# Nanobody variants against an anti-sigma factor antagonist

The site on this anti-sigma factor antagonist posed a mixed chemical problem. Its helices and loops presented hydrophobic side chains close beside charged and polar ones, so a binder had to cover the former without leaving the latter stripped of water and unpaired. The structures and binding effects described here were computed, not measured.

Target sequence: MEAASRTGTPRVSRADRLSVETRPGRGPGTVVLTLDGELDHDTAEPLRDALETHSGVGRVVVDCSGLQFCDSTGLNLLLRARLRLLAAGGHVDLTGLRSPVDRIFEITGALKVFRVYEDVDAALAAPEA

Starting nanobody: EVQLVESGGGLVQAGGSLRLSCAASGFPVSGYLMGWYRQAPGKQRVVVASILSDDILLYANSVKGRFTISRDNAKNTVYLQMNSLKPEDTAVYYCARFSVSGRGLSLSWGQGTQVTVSS

The predicted pose of the binder on its target:
Amino acid sequence: MEAASRTGTPRVSRADRLSVETRPGRGPGTVVLTLDGELDHDTAEPLRDALETHSGVGRVVVDCSGLQFCDSTGLNLLLRARLRLLAAGGHVDLTGLRSPVDRIFEITGALKVFRVYEDVDAALAAPEA
Amino acid sequence: EVQLVESGGGLVQAGGSLRLSCAASGFPVSGYLMGWYRQAPGKQRVVVASILSDDILLYANSVKGRFTISRDNAKNTVYLQMNSLKPEDTAVYYCARFSVSGRGLSLSWGQGTQVTVSS
């Protein structure tokens, strides 16, 4: 049929499978990255770029409420960003992890190493530890 | 065929040390996320340590600073060095290989090795 699944139809397009929206958090030094779609080897670059751009801020909050899939590439990306920000005195926090994505974080032990909140409002309201 | 064989468990007094080994066959340990899990009597199996790459190591809070996960790619073996052991560390310890694809997880387990820490 139409071969536009890669070029014109957004369903399986790499550009359509993950979106990353950047916005300020509460106060200086906090950034919120809102994810929507699937995070994998083919879609990771926008998130990698955003995390690198904000590697010097005090806090990055990654809103995963729209995240439908995360493979080992996505998990590694977030863990590396956490290590990078932590070394500079900052934090990467996660919000809105949902099934089945939360299961991958839980069983690997990653869920316990991040500060995890129900949603962005909860994360921004929490005292900085 | 994927096989994981744990060894190195035993009986040790509190404060002691053990080194667990997980000999893998059928796949290179360097190509996969690997982990150690434990199951205490009457409890569920829980992750103790994971190695995602040589520089990304994850630990349960209860073992941080006491346990070290590592791997030797030439021997295709994953290790868990356990120091300052406590009676609460008593459990069967399992090596696991993770595979994450599509919409699911696939875990391959070893047979387990018993660790008993006496007070």

Numbering runs sequentially along each chain and follows no antibody scheme. In the starting model, the nanobody's CDR2 lay across target L75, L79, R80 and L83, its CDR3 covered target I104 and I107, and its framework Y37 and V47 met target I107 and T108. All changes were made in the binder, each round building on the working design, the best variant up to that point, and being compared with it.

Round 1. R103Y with L107V was predicted to be damaging. Binder R103 had only grazed target F69, while binder L107 had rested against target I107. The variant could not be placed reliably on the target, and neither change could be singled out.

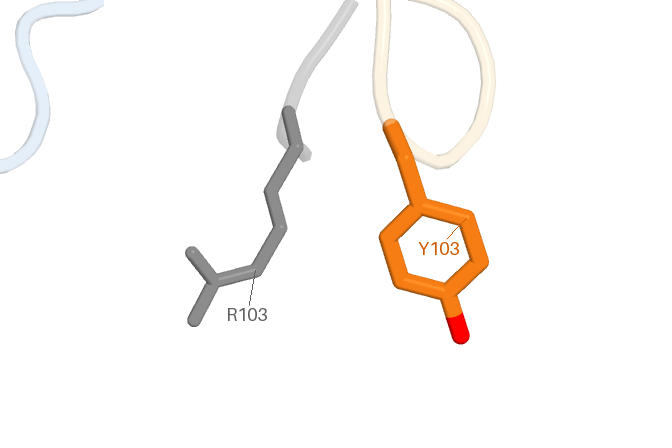
R103Y overlaid on the earlier pose, with the old side chain gray and the new one orange; target residues, blue in the close-ups, are too distant to appear here. The close-ups each come from a single predicted structure, whose polar contacts are dashed; only those that persist from model to model count as bonds in the text.

Round 2. The pair L105R and L107I was predicted to be severely damaging. Both leucines had touched target I107, and binder L105 had also covered target I104. No dependable pose emerged. A charge over that hydrophobic patch was a plausible cause, although the isoleucine may have contributed.

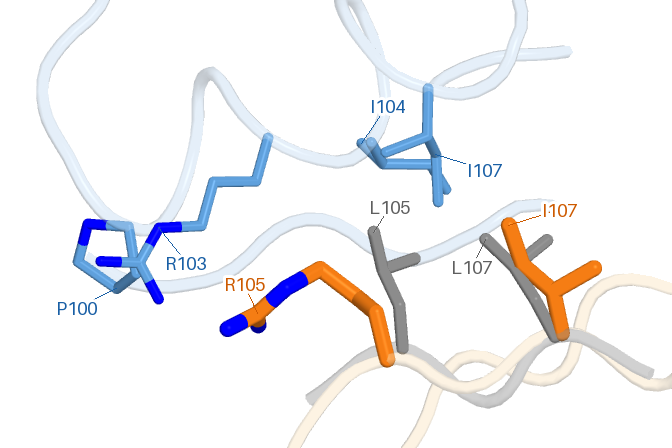
L105R and L107I beside target P100, R103, I104 and I107.

Round 3. Combining I56W with L105S was damaging in the prediction. Binder I56 had lain against target L79, R80 and L83, and binder L105 against target I104 and I107. With the new arrangement uncertain, either crowding in CDR2 or lost hydrophobic cover in CDR3 could have been responsible.

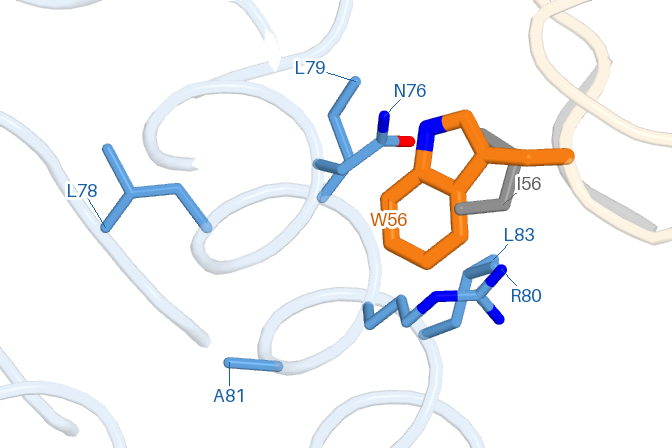
I56W overlaid on the earlier pose, near target N76, L79, R80 and L83.

Round 4. For I56H with R103I, the predicted damage was large. A polar ring replaced the isoleucine that had met target L79, R80 and L83, and the arginine skimming target F69 was removed. Histidine may have suited the leucines poorly, but there was no trustworthy pose to check this against.

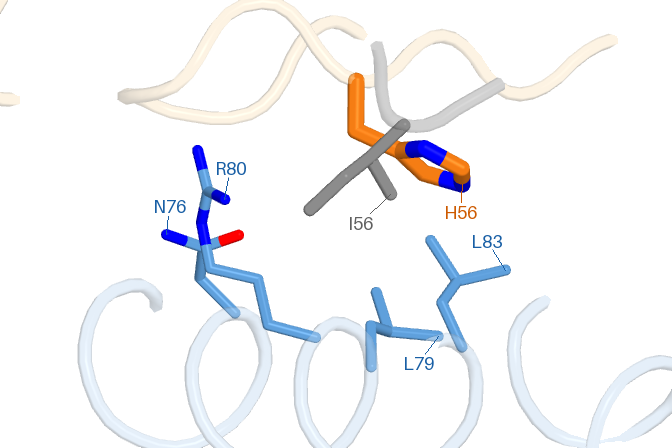
I56H with target N76, L79, R80 and L83.

Round 5. L58F and S101D together were predicted to be strongly damaging. Binder L58 had fitted among target L79, A110 and V113, whereas binder S101 had hardly reached target F69. The ring may have been too bulky, though the variant's placement was unresolved and the two effects could not be separated.

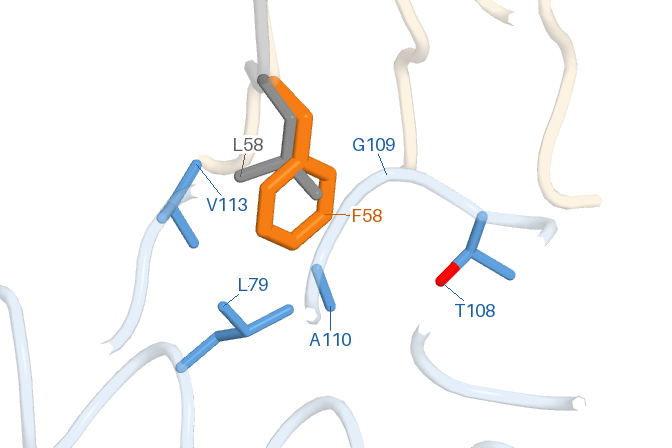
L58F overlaid on the earlier pose, near target L79, T108, A110 and V113.

Round 6. L52S was predicted to be tolerated, with no real gain, and was not kept. The leucine's packing against target L75 and L79 gave way to a serine hydrogen bond with target N76. Binder D54 also bonded to N76 and binder L58 reached target T108, while binder L105 left target I107. The new contacts apparently offset the lost ones.

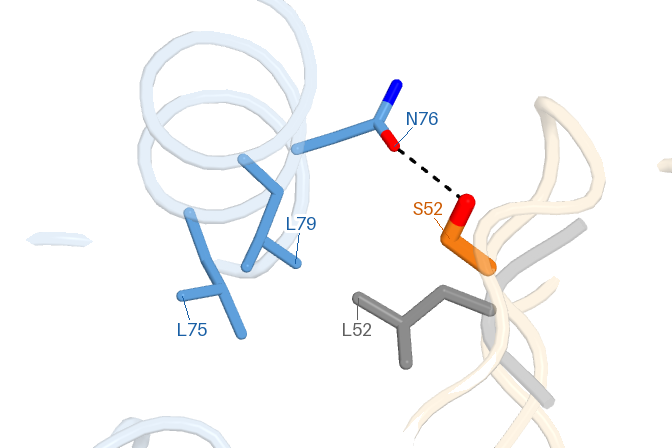
L52S with target L75, N76 and L79.

Round 7. On its own, S101D was predicted to be damaging. The serine's marginal contact with target F69 did not explain this, and the variant gave no reliable pose. The loss was smaller than in round 5, suggesting that L58F had carried a cost of its own.

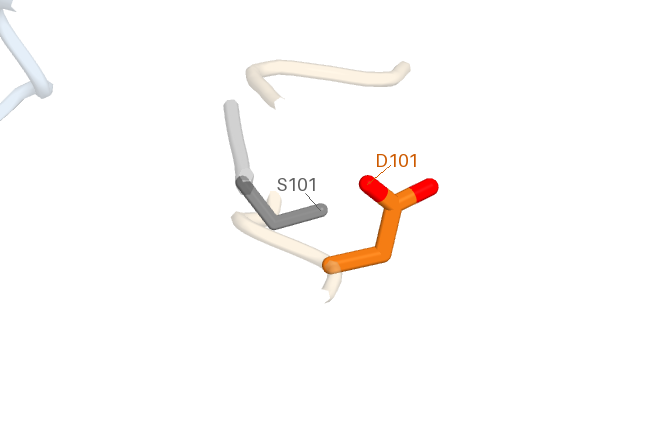
S101D, with no target residue near enough to be drawn.

Round 8. V100F was predicted to be highly advantageous and became the working design. Valine had touched target D71 and I104, and phenylalanine kept both while extending to target F69 and S72. The larger ring probably filled space left open between the target's loop and helices, burying more surface beside an aromatic partner.

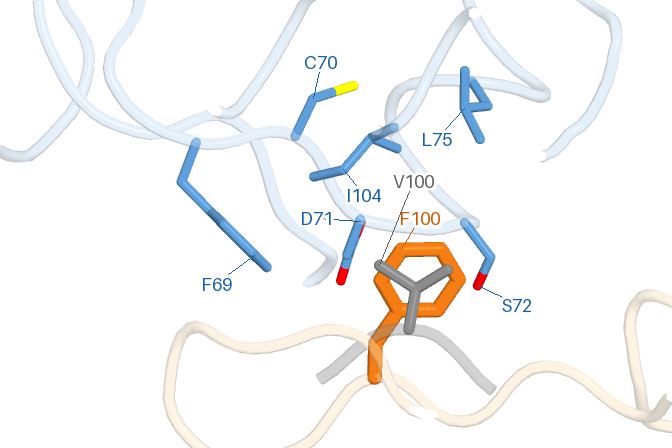
V100F among target F69, D71, S72 and I104.

Round 9. Heavy damage was predicted for S53K with R103I. In the working design, binder S53 donated or accepted a hydrogen bond at target R80, and binder R103 now formed a salt bridge with target E38. The variant had no credible pose, but putting lysine near an arginine and removing an ion pair were both likely penalties.

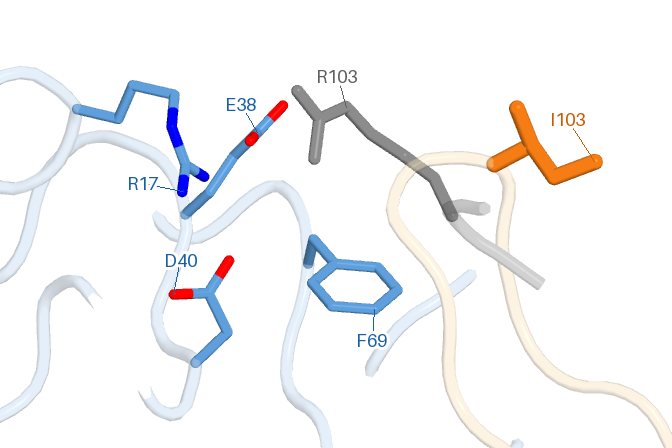
R103I with target R17, E38, D40 and F69.

Round 10. L33I with L52I was predicted to be advantageous, and both were carried forward. Binder residue 33 shifted its contact from target T108 to S72. Binder I52 retained target L75, N76 and L79 and added T108, while binder L105 lost target I104. Branching nearer the backbone may have improved the fit at unchanged size, but the credit belonged to the pair.

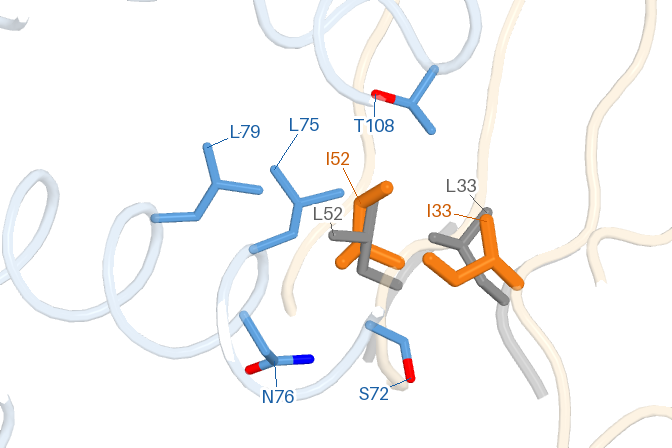
L33I and L52I with target S72, L75, N76, L79 and T108.

Round 11. L107V was tolerated, making no clear predicted difference, and was not adopted. The shorter side chain nearly lost contact with target I107, while binder F100 picked up target F69, a contact that came and went between models. This pointed toward R103Y as the liability in round 1, although the background had since changed.

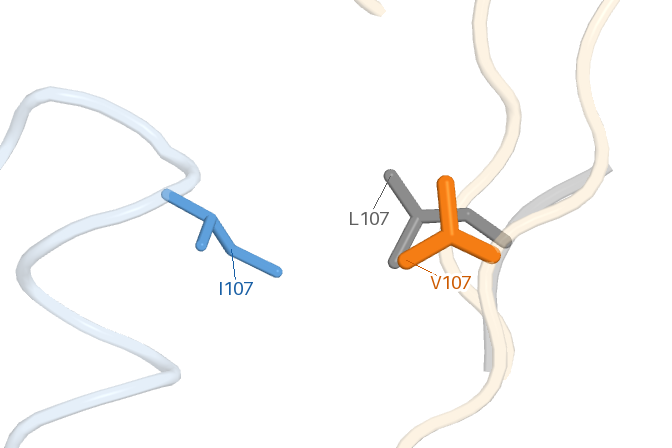
Binder L107V beside target I107.

Round 12. I33V with L58W was predicted to be very damaging. Binder I33 had touched target S72, and binder L58 had sat against target L79 and A110. The new contacts could not be established. As in round 5, an aromatic at position 58 accompanied a large loss, hinting at limited room without isolating the cause.

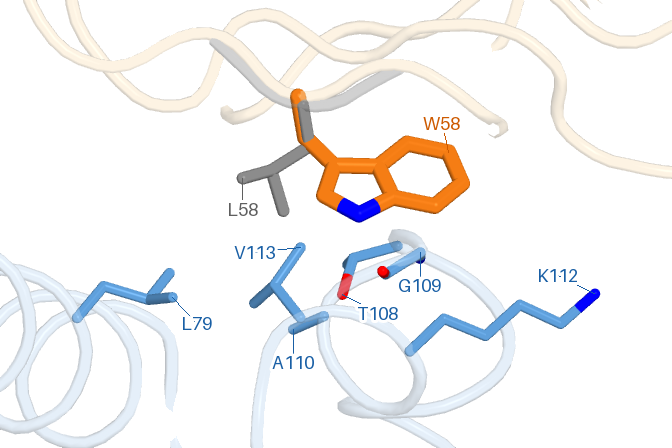
L58W overlaid on the earlier pose, near target L79, A110, K112 and V113.

Round 13. The single change S53G was predicted to be severely damaging. Serine had by now been hydrogen bonding to target N76, which glycine scarcely reached. Binder I52 also lost target L79, though binder L105 regained target I104. The missing bond and a more flexible CDR2 could both have mattered.

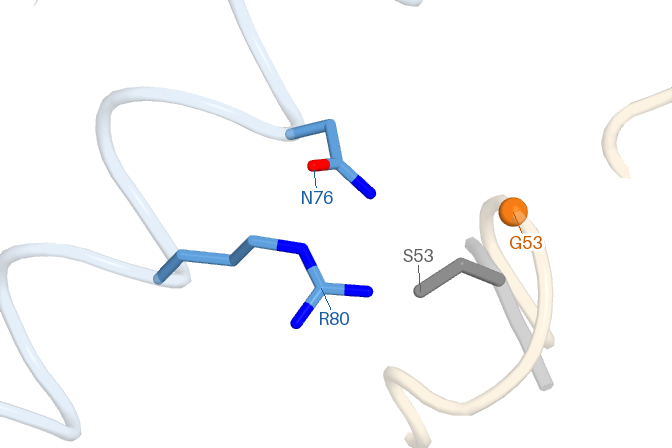
S53G with target N76 and R80.

Round 14. I56W, this time alone, was strongly damaging in the prediction. Isoleucine had rested on target L79 and R80, and the tryptophan variant yielded no convincing pose. Taken with rounds 3 and 4, this suggested that the helix surface there suited a compact aliphatic group better than a ring.

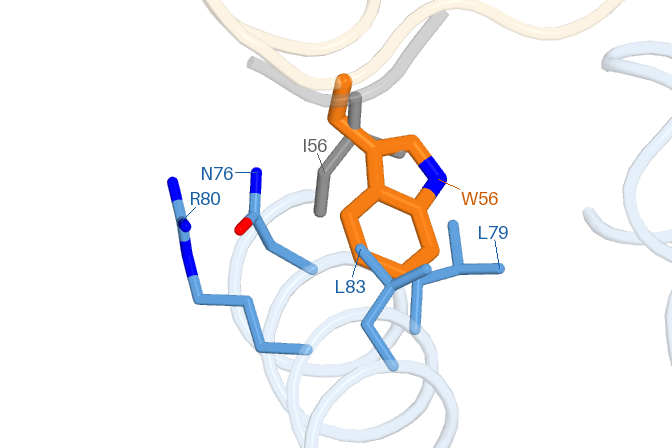
I56W overlaid on the earlier pose, beside target N76, L79, R80 and L83.

Round 15. F98Y with L107V was predicted to be tolerated, leaving the working design unchanged. Tyrosine kept the contacts with target I107 and T108 and added a hydrogen bond to the I107 backbone, while binder V107 only brushed that residue. Binder S50, F100 and R103 gained packing against target T108, F69 and E38, respectively. The new bond may merely have repaid the cost of desolvating the hydroxyl.

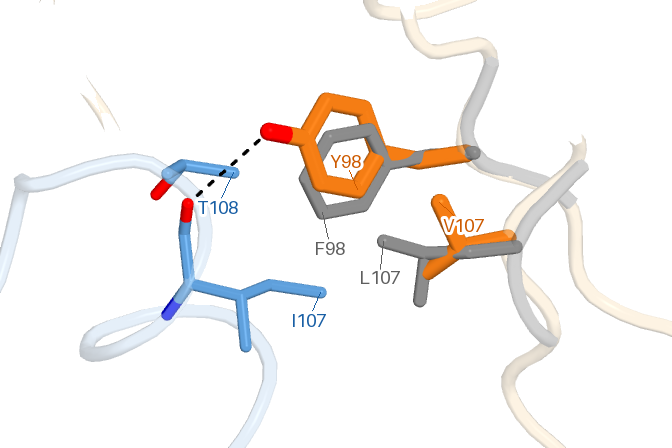
F98Y and L107V with target I107 and T108.

Round 16. F98L was predicted to be advantageous and was kept. Leucine held on to target I107 but gave up T108, against which binder S50 now packed. Binder F100 exchanged target S72 for F69, and binder L105 reached the target's own R103. A smaller side chain may have let its neighbors settle, though the contacts alone did not establish why it helped.

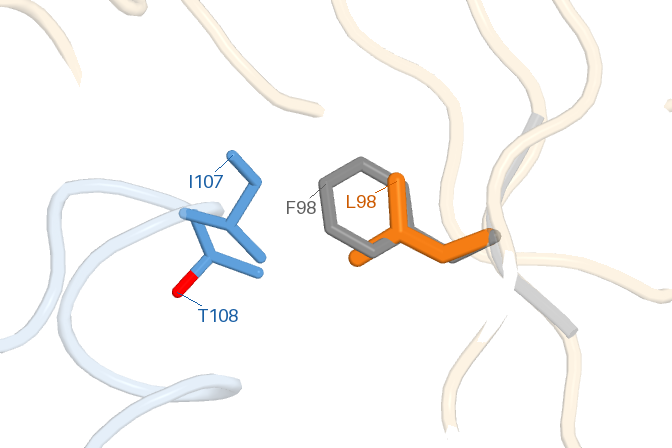
F98L with target I107 and T108.

The best design overall came from round 16. It carried L33I, L52I, F98L and V100F, ranked far above the start in the predictions, and had a confidently modelled interface.

Final sequence: EVQLVESGGGLVQAGGSLRLSCAASGFPVSGYIMGWYRQAPGKQRVVVASIISDDILLYANSVKGRFTISRDNAKNTVYLQMNSLKPEDTAVYYCARLSFSGRGLSLSWGQGTQVTVSS

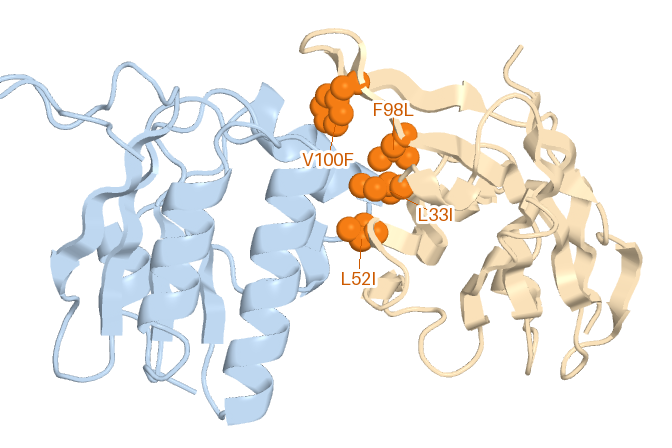
The whole final complex, with the target pale blue, the binder pale orange and the side chains that differ from the start as orange spheres.

For this target, the predictions favored a closely fitted, mostly aliphatic surface. Binder I33, I52, I56 and L58 covered the helix from target S72 to L83 and the nearby T108, A110 and V113. Binder L98, L105 and L107 covered target I104 and I107, with valine tolerated at binder position 107. Added bulk paid off at binder position 100, where phenylalanine spanned target F69, D71 and I104.

Around that core, the favored design held polar anchors. Binder Y37 and S50 bonded to the backbone of target I107 and T108, binder S53 bonded to target N76, and binder D55 and R103 paired with target R80 and E38. Serine was an acceptable alternative at binder position 52, where it found a hydrogen bond.

The predictions argued most directly against tryptophan at binder position 56, glycine at 53 and aspartate at 101. More tentatively, since these appeared only in pairs, they disfavored aromatics at 58, histidine at 56, lysine at 53, polar or charged residues at 105, and loss of the binder's arginine at 103.